# Nanobody substitutions against the hydrogenase maturation factor HybF

The target, HybF from Dehalobacter sp. DCM: MHELAVTKRILKLALDHTEQHGGHRVIAIHLAIGEMRNLEEDWTQRYFDHISKGTKAEGASIHVRKIPVLFECRKCGEHFTANLQEDKKILCTRCDSFEYDLVNGRELIVEQLEVK

The starting nanobody, 118 residues long: EVQLQASGGGLVQPGGSLRLSCAASGIAINRVYMSWYRQAPGKQREVVATITLDGRIKYQDSVEGRFTISRDMAKNTVYLQMNSLKPEDTAVYFCNALAIGDVDFAYWGQGTQVTVSS

Modelled complex:
Amino acid sequence: MHELAVTKRILKLALDHTEQHGGHRVIAIHLAIGEMRNLEEDWTQRYFDHISKGTKAEGASIHVRKIPVLFECRKCGEHFTANLQEDKKILCTRCDSFEYDLVNGRELIVEQLEVK
Amino acid sequence: EVQLQASGGGLVQPGGSLRLSCAASGIAINRVYMSWYRQAPGKQREVVATITLDGRIKYQDSVEGRFTISRDMAKNTVYLQMNSLKPEDTAVYFCNALAIGDVDFAYWGQGTQVTVSS
């Protein structure tokens, strides 16, 4: 359900940009997606193929670059990662502080659009 | 049509300075996040400096104190003043505009080469 809503927004952006650029066909859509978004390339492509029929974006390929989860320690400034599914406790790898911010991992960006 | 035209790259000696310019058209620079990215050979593209739509500024740690991002609203242009340049600053520099929405959309300019060598 939520993947379809996101995919509809991607389609609208692709079509609007193609119109503004004077293009007549979308070839590829390059997405940068944070790991926390839990969006898969294959499922996104399947939804996109369905909703893009009859549009200038029909047949366009979806390419996903995943952006890893990254934290920044509030105490020492260290940037660190963690496996959110396996780690029982997430602590700064440098100073063991439990005070940190998420700095990467929530992105959803149309990073590049190929049109002709 | 949105266009970002970056210029001002060149060859300089270590310790030298360059000023990059990114002239934007089709988009107002105060309505998007404007950034400079760079890509060294064999490396991934990385953000160097960002100025938000309300004028807040963030720098990559390695350039803070040496590089200054600014904007000229009358010319719809963003600048990167690069001082105390080092060989590790050698890269192609790109201007980027990020339009924020339910799904963000990135606009890219062509790159301008910066080379720092003795």

## The site

The site combined a helical face of HybF, including Ala5, Val6, Arg9, Ile10, Leu13, His17 and His21, with a strand running from Leu108 to Leu113. Both chains are numbered sequentially, without an antibody numbering scheme.

The starting binder engaged it mainly through CDR3. Binder Asp104 made backbone-to-backbone hydrogen bonds with target Leu108 and Val110, and binder Ala106 made another with Val110, much as neighbouring strands pair in a sheet. Between and beside them, binder Val103 and Phe105 lay against the helix and strand, while Asp102 formed a salt bridge with target Arg9. From the binder's framework, Glu1 touched target His21 and Trp108 hydrogen-bonded to the backbone of target Glu111.

All structures and outcomes here are computed predictions, plausible but untested by experiment. Each candidate was built on, and compared with, the current lead, and every substitution is in the binder.

## Candidate 1: V103L and D104L

With V103L and D104L in CDR3, the modelled interaction became much weaker. Val103 had nestled among target Arg9, Ile10, Leu13 and Leu108, and Asp104 had paired with the strand, but the variant had no reliable placement on HybF. Either leucine could have disturbed this stretch, and the starting design remained the lead.

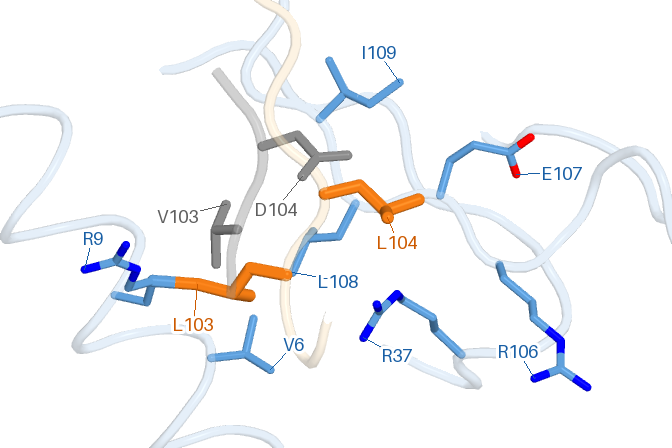
V103L and D104L near target Arg9, Leu108 and Ile109, with old side chains gray, new ones orange and target residues blue. Each close-up shows one of several predicted models, with close polar atoms joined by dashes; a bond that most other predictions lack is treated as absent in the text.

## Candidate 2: A106G

A106G alone greatly weakened the modelled interaction. Ala106 had bonded to target Val110 and rested against Glu111; with glycine, no dependable binding geometry emerged. Glycine can make the same backbone bonds, but it lacks the methyl group and is more flexible, which may have made strand pairing less favourable.

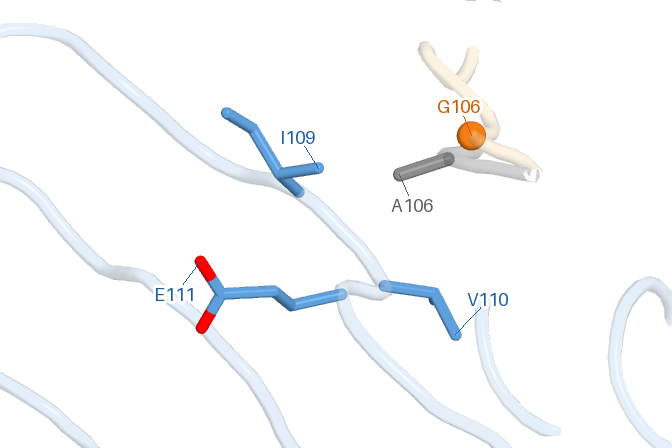
A106G laid onto the earlier design's pose, beside target Ile109, Val110 and Glu111.

## Candidate 3: I29V and D104S

The modelled interaction grew stronger with I29V and D104S. Position 29, in CDR1, had no stable target contact before or after. Ser104 kept the backbone bonds to target Leu108 and Val110 and the contact with Ile109, while binder Phe105 now also reached target Leu113.

A small, neutral serine may sit more comfortably beside hydrophobic Ile109 than a charged aspartate, although the two substitutions were not tested separately. Both were carried forward.

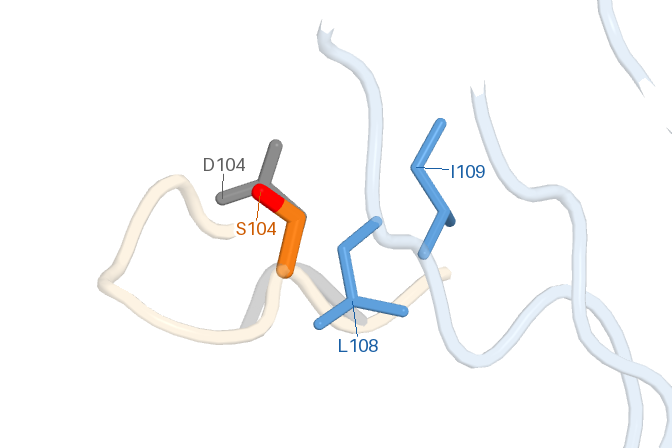
D104S beside target Leu108 and Ile109.

## Candidate 4: S104Q

S104Q left the modelled interaction far weaker. Where serine had paired with the target strand, the glutamine variant found no convincing position. Both residues are neutral and polar, so those properties were apparently not enough, and the longer, more flexible side chain may have suited the strand edge poorly.

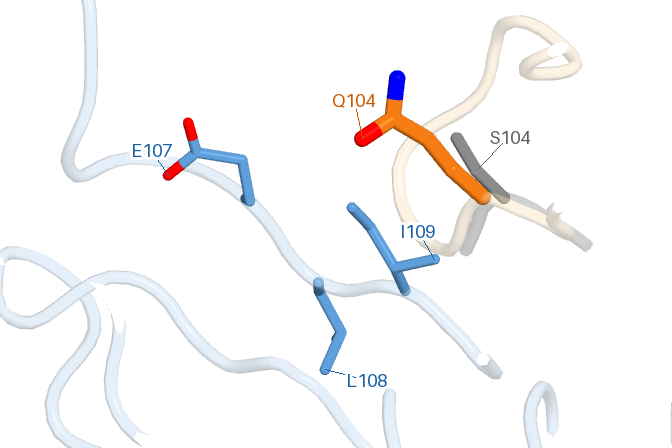
S104Q near target Glu107, Leu108 and Ile109.

## Candidate 5: S104I and A106K

Combining S104I with A106K weakened the modelled interaction sharply. Both small residues that had paired with the target backbone were enlarged, and the complex became uncertain. A lysine near target Glu111 might seem attractive, but a salt bridge helps only if the loop can settle in place.

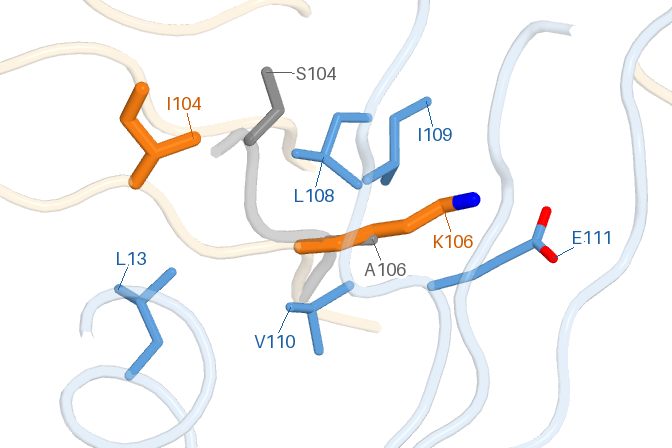
S104I and A106K laid onto the earlier design's pose, near target Ile109, Val110 and Glu111.

## Candidate 6: D102E and V103W

D102E and V103W produced a much weaker modelled interaction. In the lead, Asp102 touched target Met1 and formed a salt bridge with Arg9, while Val103 met Arg9, Leu13 and Leu108. The variant could not be placed with any assurance. Tryptophan may have overfilled the valine's space, though glutamate's extra length could also have contributed.

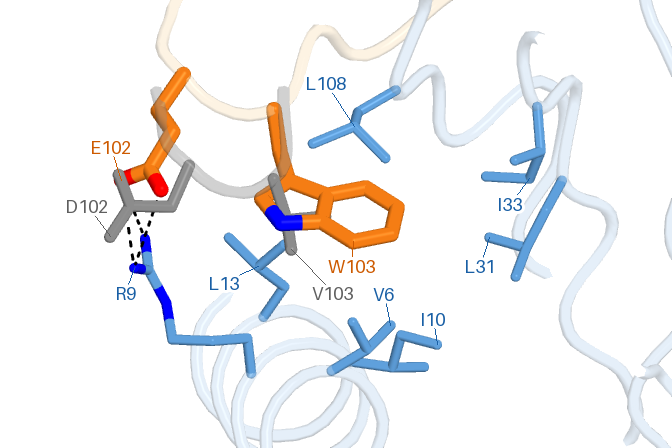
D102E and V103W near target Val6, Arg9, Ile10, Leu13 and Leu108.

## Candidate 7: S104F and A106I

After S104F and A106I, the modelled interaction was far weaker. The old residues had lain against target Ile109 and Glu111 while bonding to the strand; the replacements gave no trustworthy arrangement. Added hydrophobic bulk may have interfered with backbone pairing, but neither substitution could be singled out.

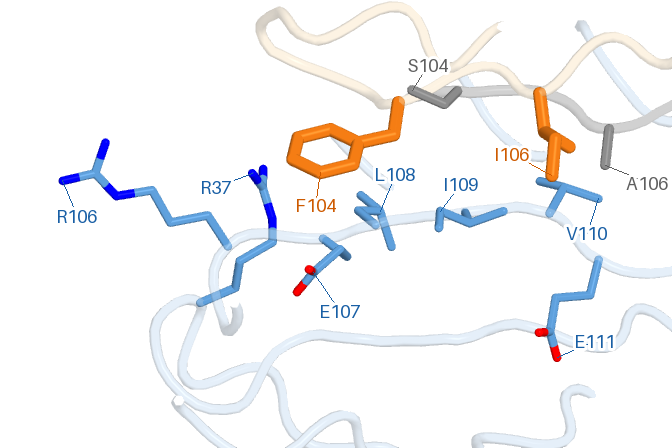
S104F and A106I along target Leu108, Ile109, Val110 and Glu111.

## Candidate 8: D54K and D102F

D54K together with D102F strengthened the modelled interaction. Position 54, in CDR2, made no lasting target contact as either residue. Position 102 gave up its Met1 contact and Arg9 salt bridge, and its new ring lay against target Ala5, Val6 and Arg9. Binder Leu98 also gained a contact with target Ile109.

An exposed salt bridge competes with water, whereas a ring can cover nonpolar helix surface and the hydrocarbon part of arginine. That trade may have helped, as might the removal of two negative charges and addition of a positive one. The pair became part of the current lead.

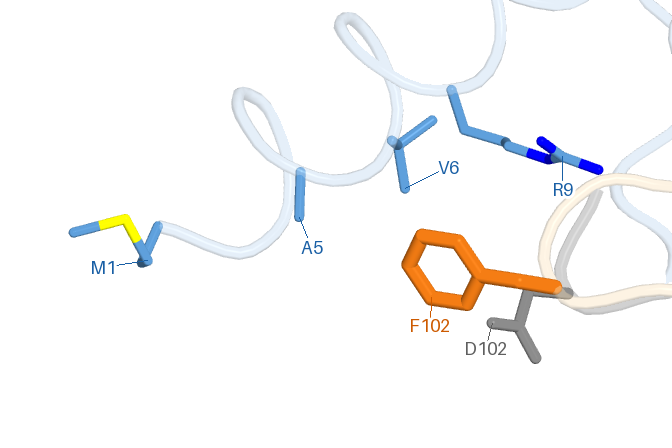
D102F near target Met1, Ala5, Val6 and Arg9.

## Candidate 9: L98G

With L98G, the modelled interaction weakened greatly. Leu98, near the start of CDR3, had touched only target Ile109, yet the glycine variant had no well-defined pose. So large an effect suggests that leucine also supported the shape of the loop.

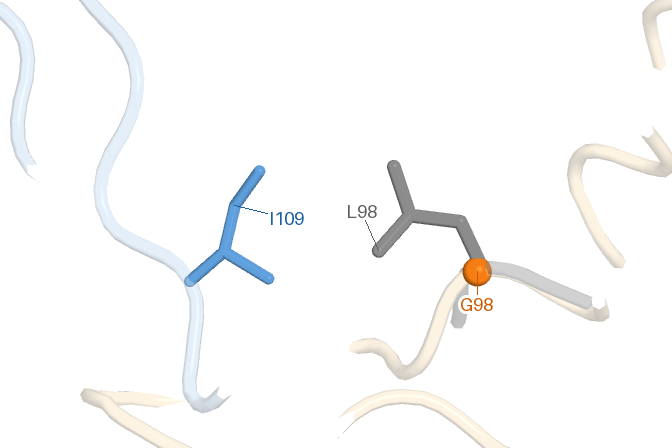
L98G laid onto the earlier design's pose, near target Ile109.

## Candidate 10: S104G

S104G made the modelled interaction weaker. Glycine preserved the backbone bonds to target Leu108 and Val110 but lost the contact with Ile109, and a new hydrogen bond from binder Glu1 to target His21 did not make up the difference. Serine probably contributed both a little contact surface and some restraint on the backbone.

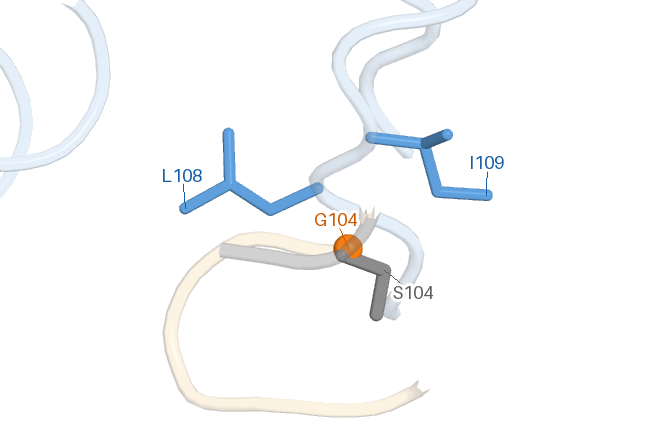
S104G beside target Leu108 and Ile109.

## Candidate 11: F102I

The modelled interaction was essentially unchanged by F102I. Isoleucine lost the ring's contacts with target Ala5 and Val6 and only grazed Arg9, Arg37 and Leu108. Meanwhile, binder Glu1 gained contacts with target Gln20 and His21, including a hydrogen bond to the latter. These may have compensated, or the ring may have been dispensable. The lead kept phenylalanine.

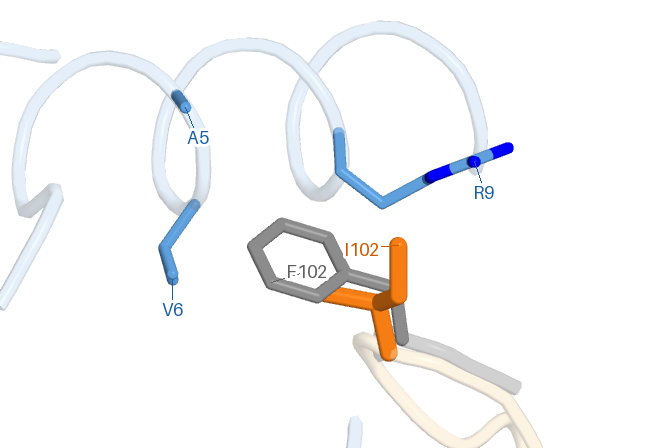
F102I near target Ala5, Val6 and Arg9.

## Candidate 12: F102L and F105A

F102L and F105A gave a far weaker modelled interaction. Leu102 left the helix and merely brushed target Arg37 and Leu108. Phe105 had spanned target Leu13, His17, Val110 and Leu113, whereas alanine reached only Leu13; binder Val103 picked up a contact with target Val6.

Since isoleucine had been tolerated at 102, losing the ring that bridged helix and strand at 105 was the likelier cause, although F105A was not tested alone.

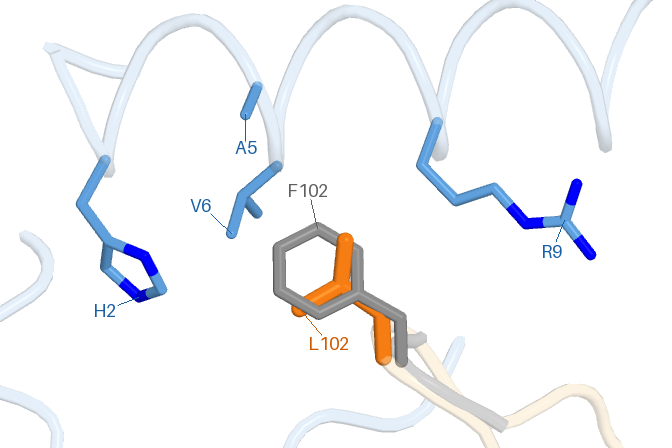
F102L near target His2, Ala5, Val6 and Arg9.

## Candidate 13: A99R

A99R on its own made the modelled interaction stronger. Neither alanine nor arginine at this CDR3 position held a persistent contact with HybF, so the contacts did not explain the gain. An effect on loop shape or overall charge was possible. Arg99 was carried forward.

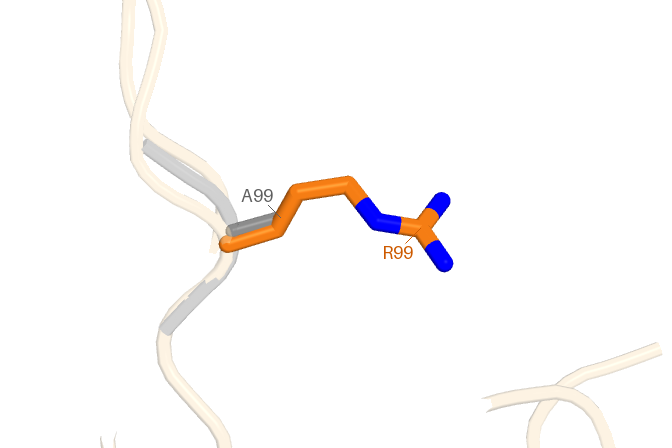
A99R, with no target residue close enough to be drawn.

## Candidate 14: V103L

Tested singly, V103L made the modelled interaction much weaker. Leucine retained the contacts with target Arg9, Ile10, Leu13 and Leu108 and even added Val110, but binder Phe102 lost touch with target Ala5. The longer side chain may have nudged the loop out of its preferred seat. Touching more residues did not mean fitting better.

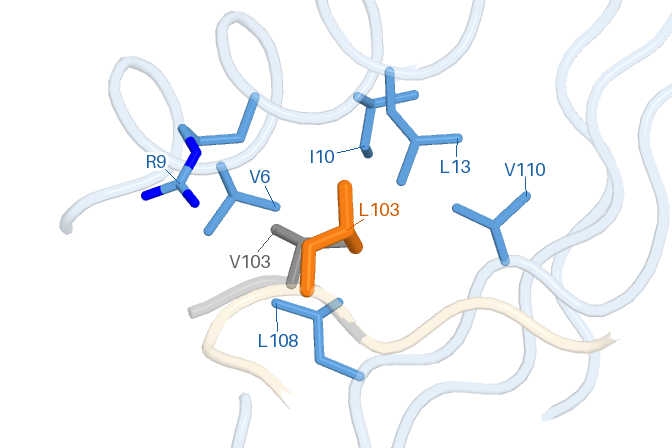
V103L among target Arg9, Ile10, Leu13, Leu108 and Val110.

## Candidate 15: L98T and V103T

The modelled interaction weakened steeply with L98T and V103T. Leu98 had by then only skimmed target Ile109, while Val103 still occupied its largely hydrophobic pocket; with the threonines, the binder's placement was unresolved. Threonine resembles valine in shape, but burying its hydroxyl near target Ile10 and Leu13 could be costly. Loss of Leu98 may have mattered too.

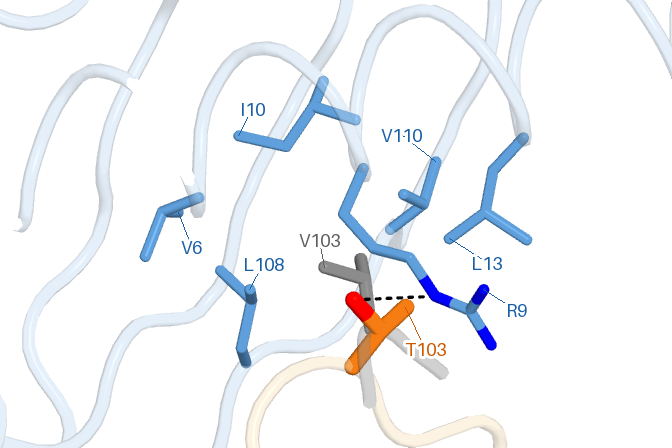
V103T among target Arg9, Ile10, Leu13 and Leu108.

## Candidate 16: S104T

S104T resulted in a much weaker modelled interaction. Serine had bonded to the target strand beside Ile109, but one added methyl group left the binder without a credible pose. Threonine usually suits strands, so the result pointed to a local problem, perhaps with branching so near the backbone.

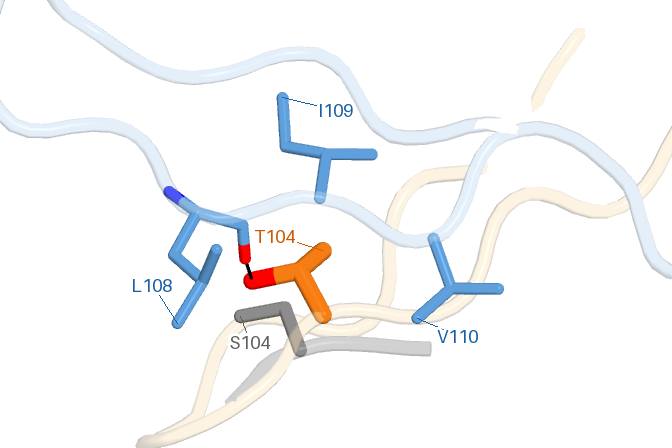
S104T beside target Leu108, Ile109 and Val110.

## Candidate 17: F102S and A106D

With F102S and A106D, the modelled interaction fell to a far weaker level. Phe102 had covered part of the target helix and Ala106 had paired with the strand; no secure docking remained. Serine offered little nonpolar surface, and aspartate may have been repelled by target Glu111, but their effects could not be separated.

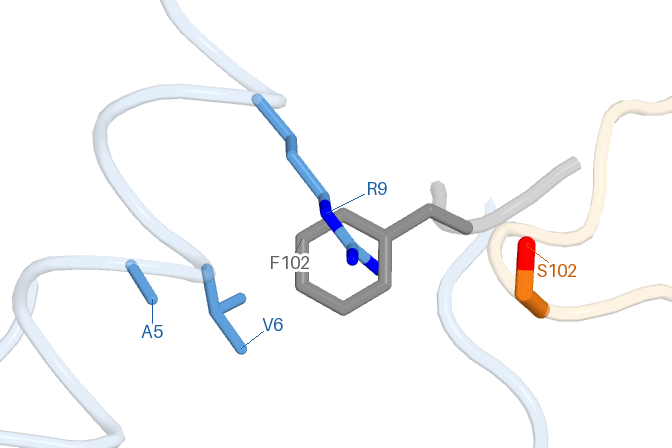
F102S near target Ala5, Val6 and Arg9.

## Candidate 18: F102D and S104W

F102D and S104W greatly weakened the modelled interaction. Asp102 lost the ring's helix contacts, did not recover the salt bridge with target Arg9 and made only a glancing contact with Arg37. Trp104 kept the backbone bonds and the Ile109 contact. A large residue at 104 could therefore preserve strand pairing, though pairing alone did not ensure a favourable prediction.

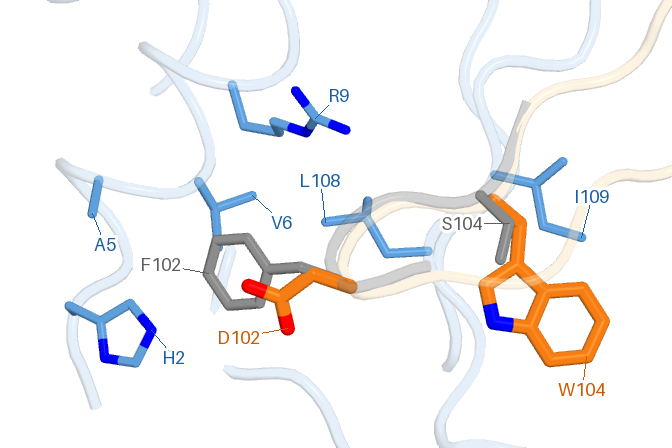
F102D and S104W near target Ala5, Val6, Arg9, Leu108 and Ile109.

## The final design

The best design was candidate 13, carrying I29V, D54K, A99R, D102F and D104S. Its modelled interaction was much stronger than that of the starting nanobody, although the interface was predicted with only moderate confidence.

Its sequence: EVQLQASGGGLVQPGGSLRLSCAASGIAVNRVYMSWYRQAPGKQREVVATITLKGRIKYQDSVEGRFTISRDMAKNTVYLQMNSLKPEDTAVYFCNALRIGFVSFAYWGQGTQVTVSS

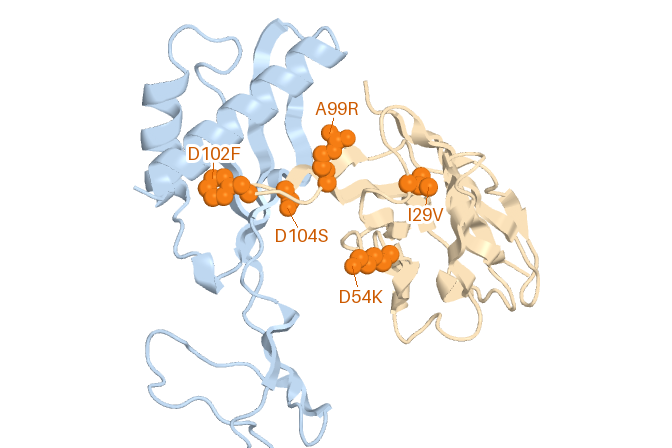
The final complex, with HybF pale blue, the binder pale orange and side chains that differ from the start shown as orange spheres.

## What HybF wants from a binder

The predictions favoured a CDR3 that paired with the target strand through binder positions 104 and 106, supported by framework Trp108 at target Glu111 and Glu1 at target His21. Serine did best at 104, where glycine gave a weaker modelled interaction and glutamine or threonine a much weaker one. Alanine was preferred at 106, and every candidate that replaced it fared far worse.

On the helix side, they favoured a compact valine at binder 103, against target Arg9, Ile10, Leu13 and Leu108, and a phenylalanine at 105 reaching target Leu13, His17, Val110 and Leu113. Position 102 accepted phenylalanine or isoleucine and did not need a salt bridge. Leu98 and Arg99 were also favoured despite little or no direct contact, while Val29 and Lys54 were never assessed alone.

The changes to avoid, on these predictions, were glycine at 98, 104 or 106, enlargement of Val103 or Ser104, and probably loss of the Phe105 ring.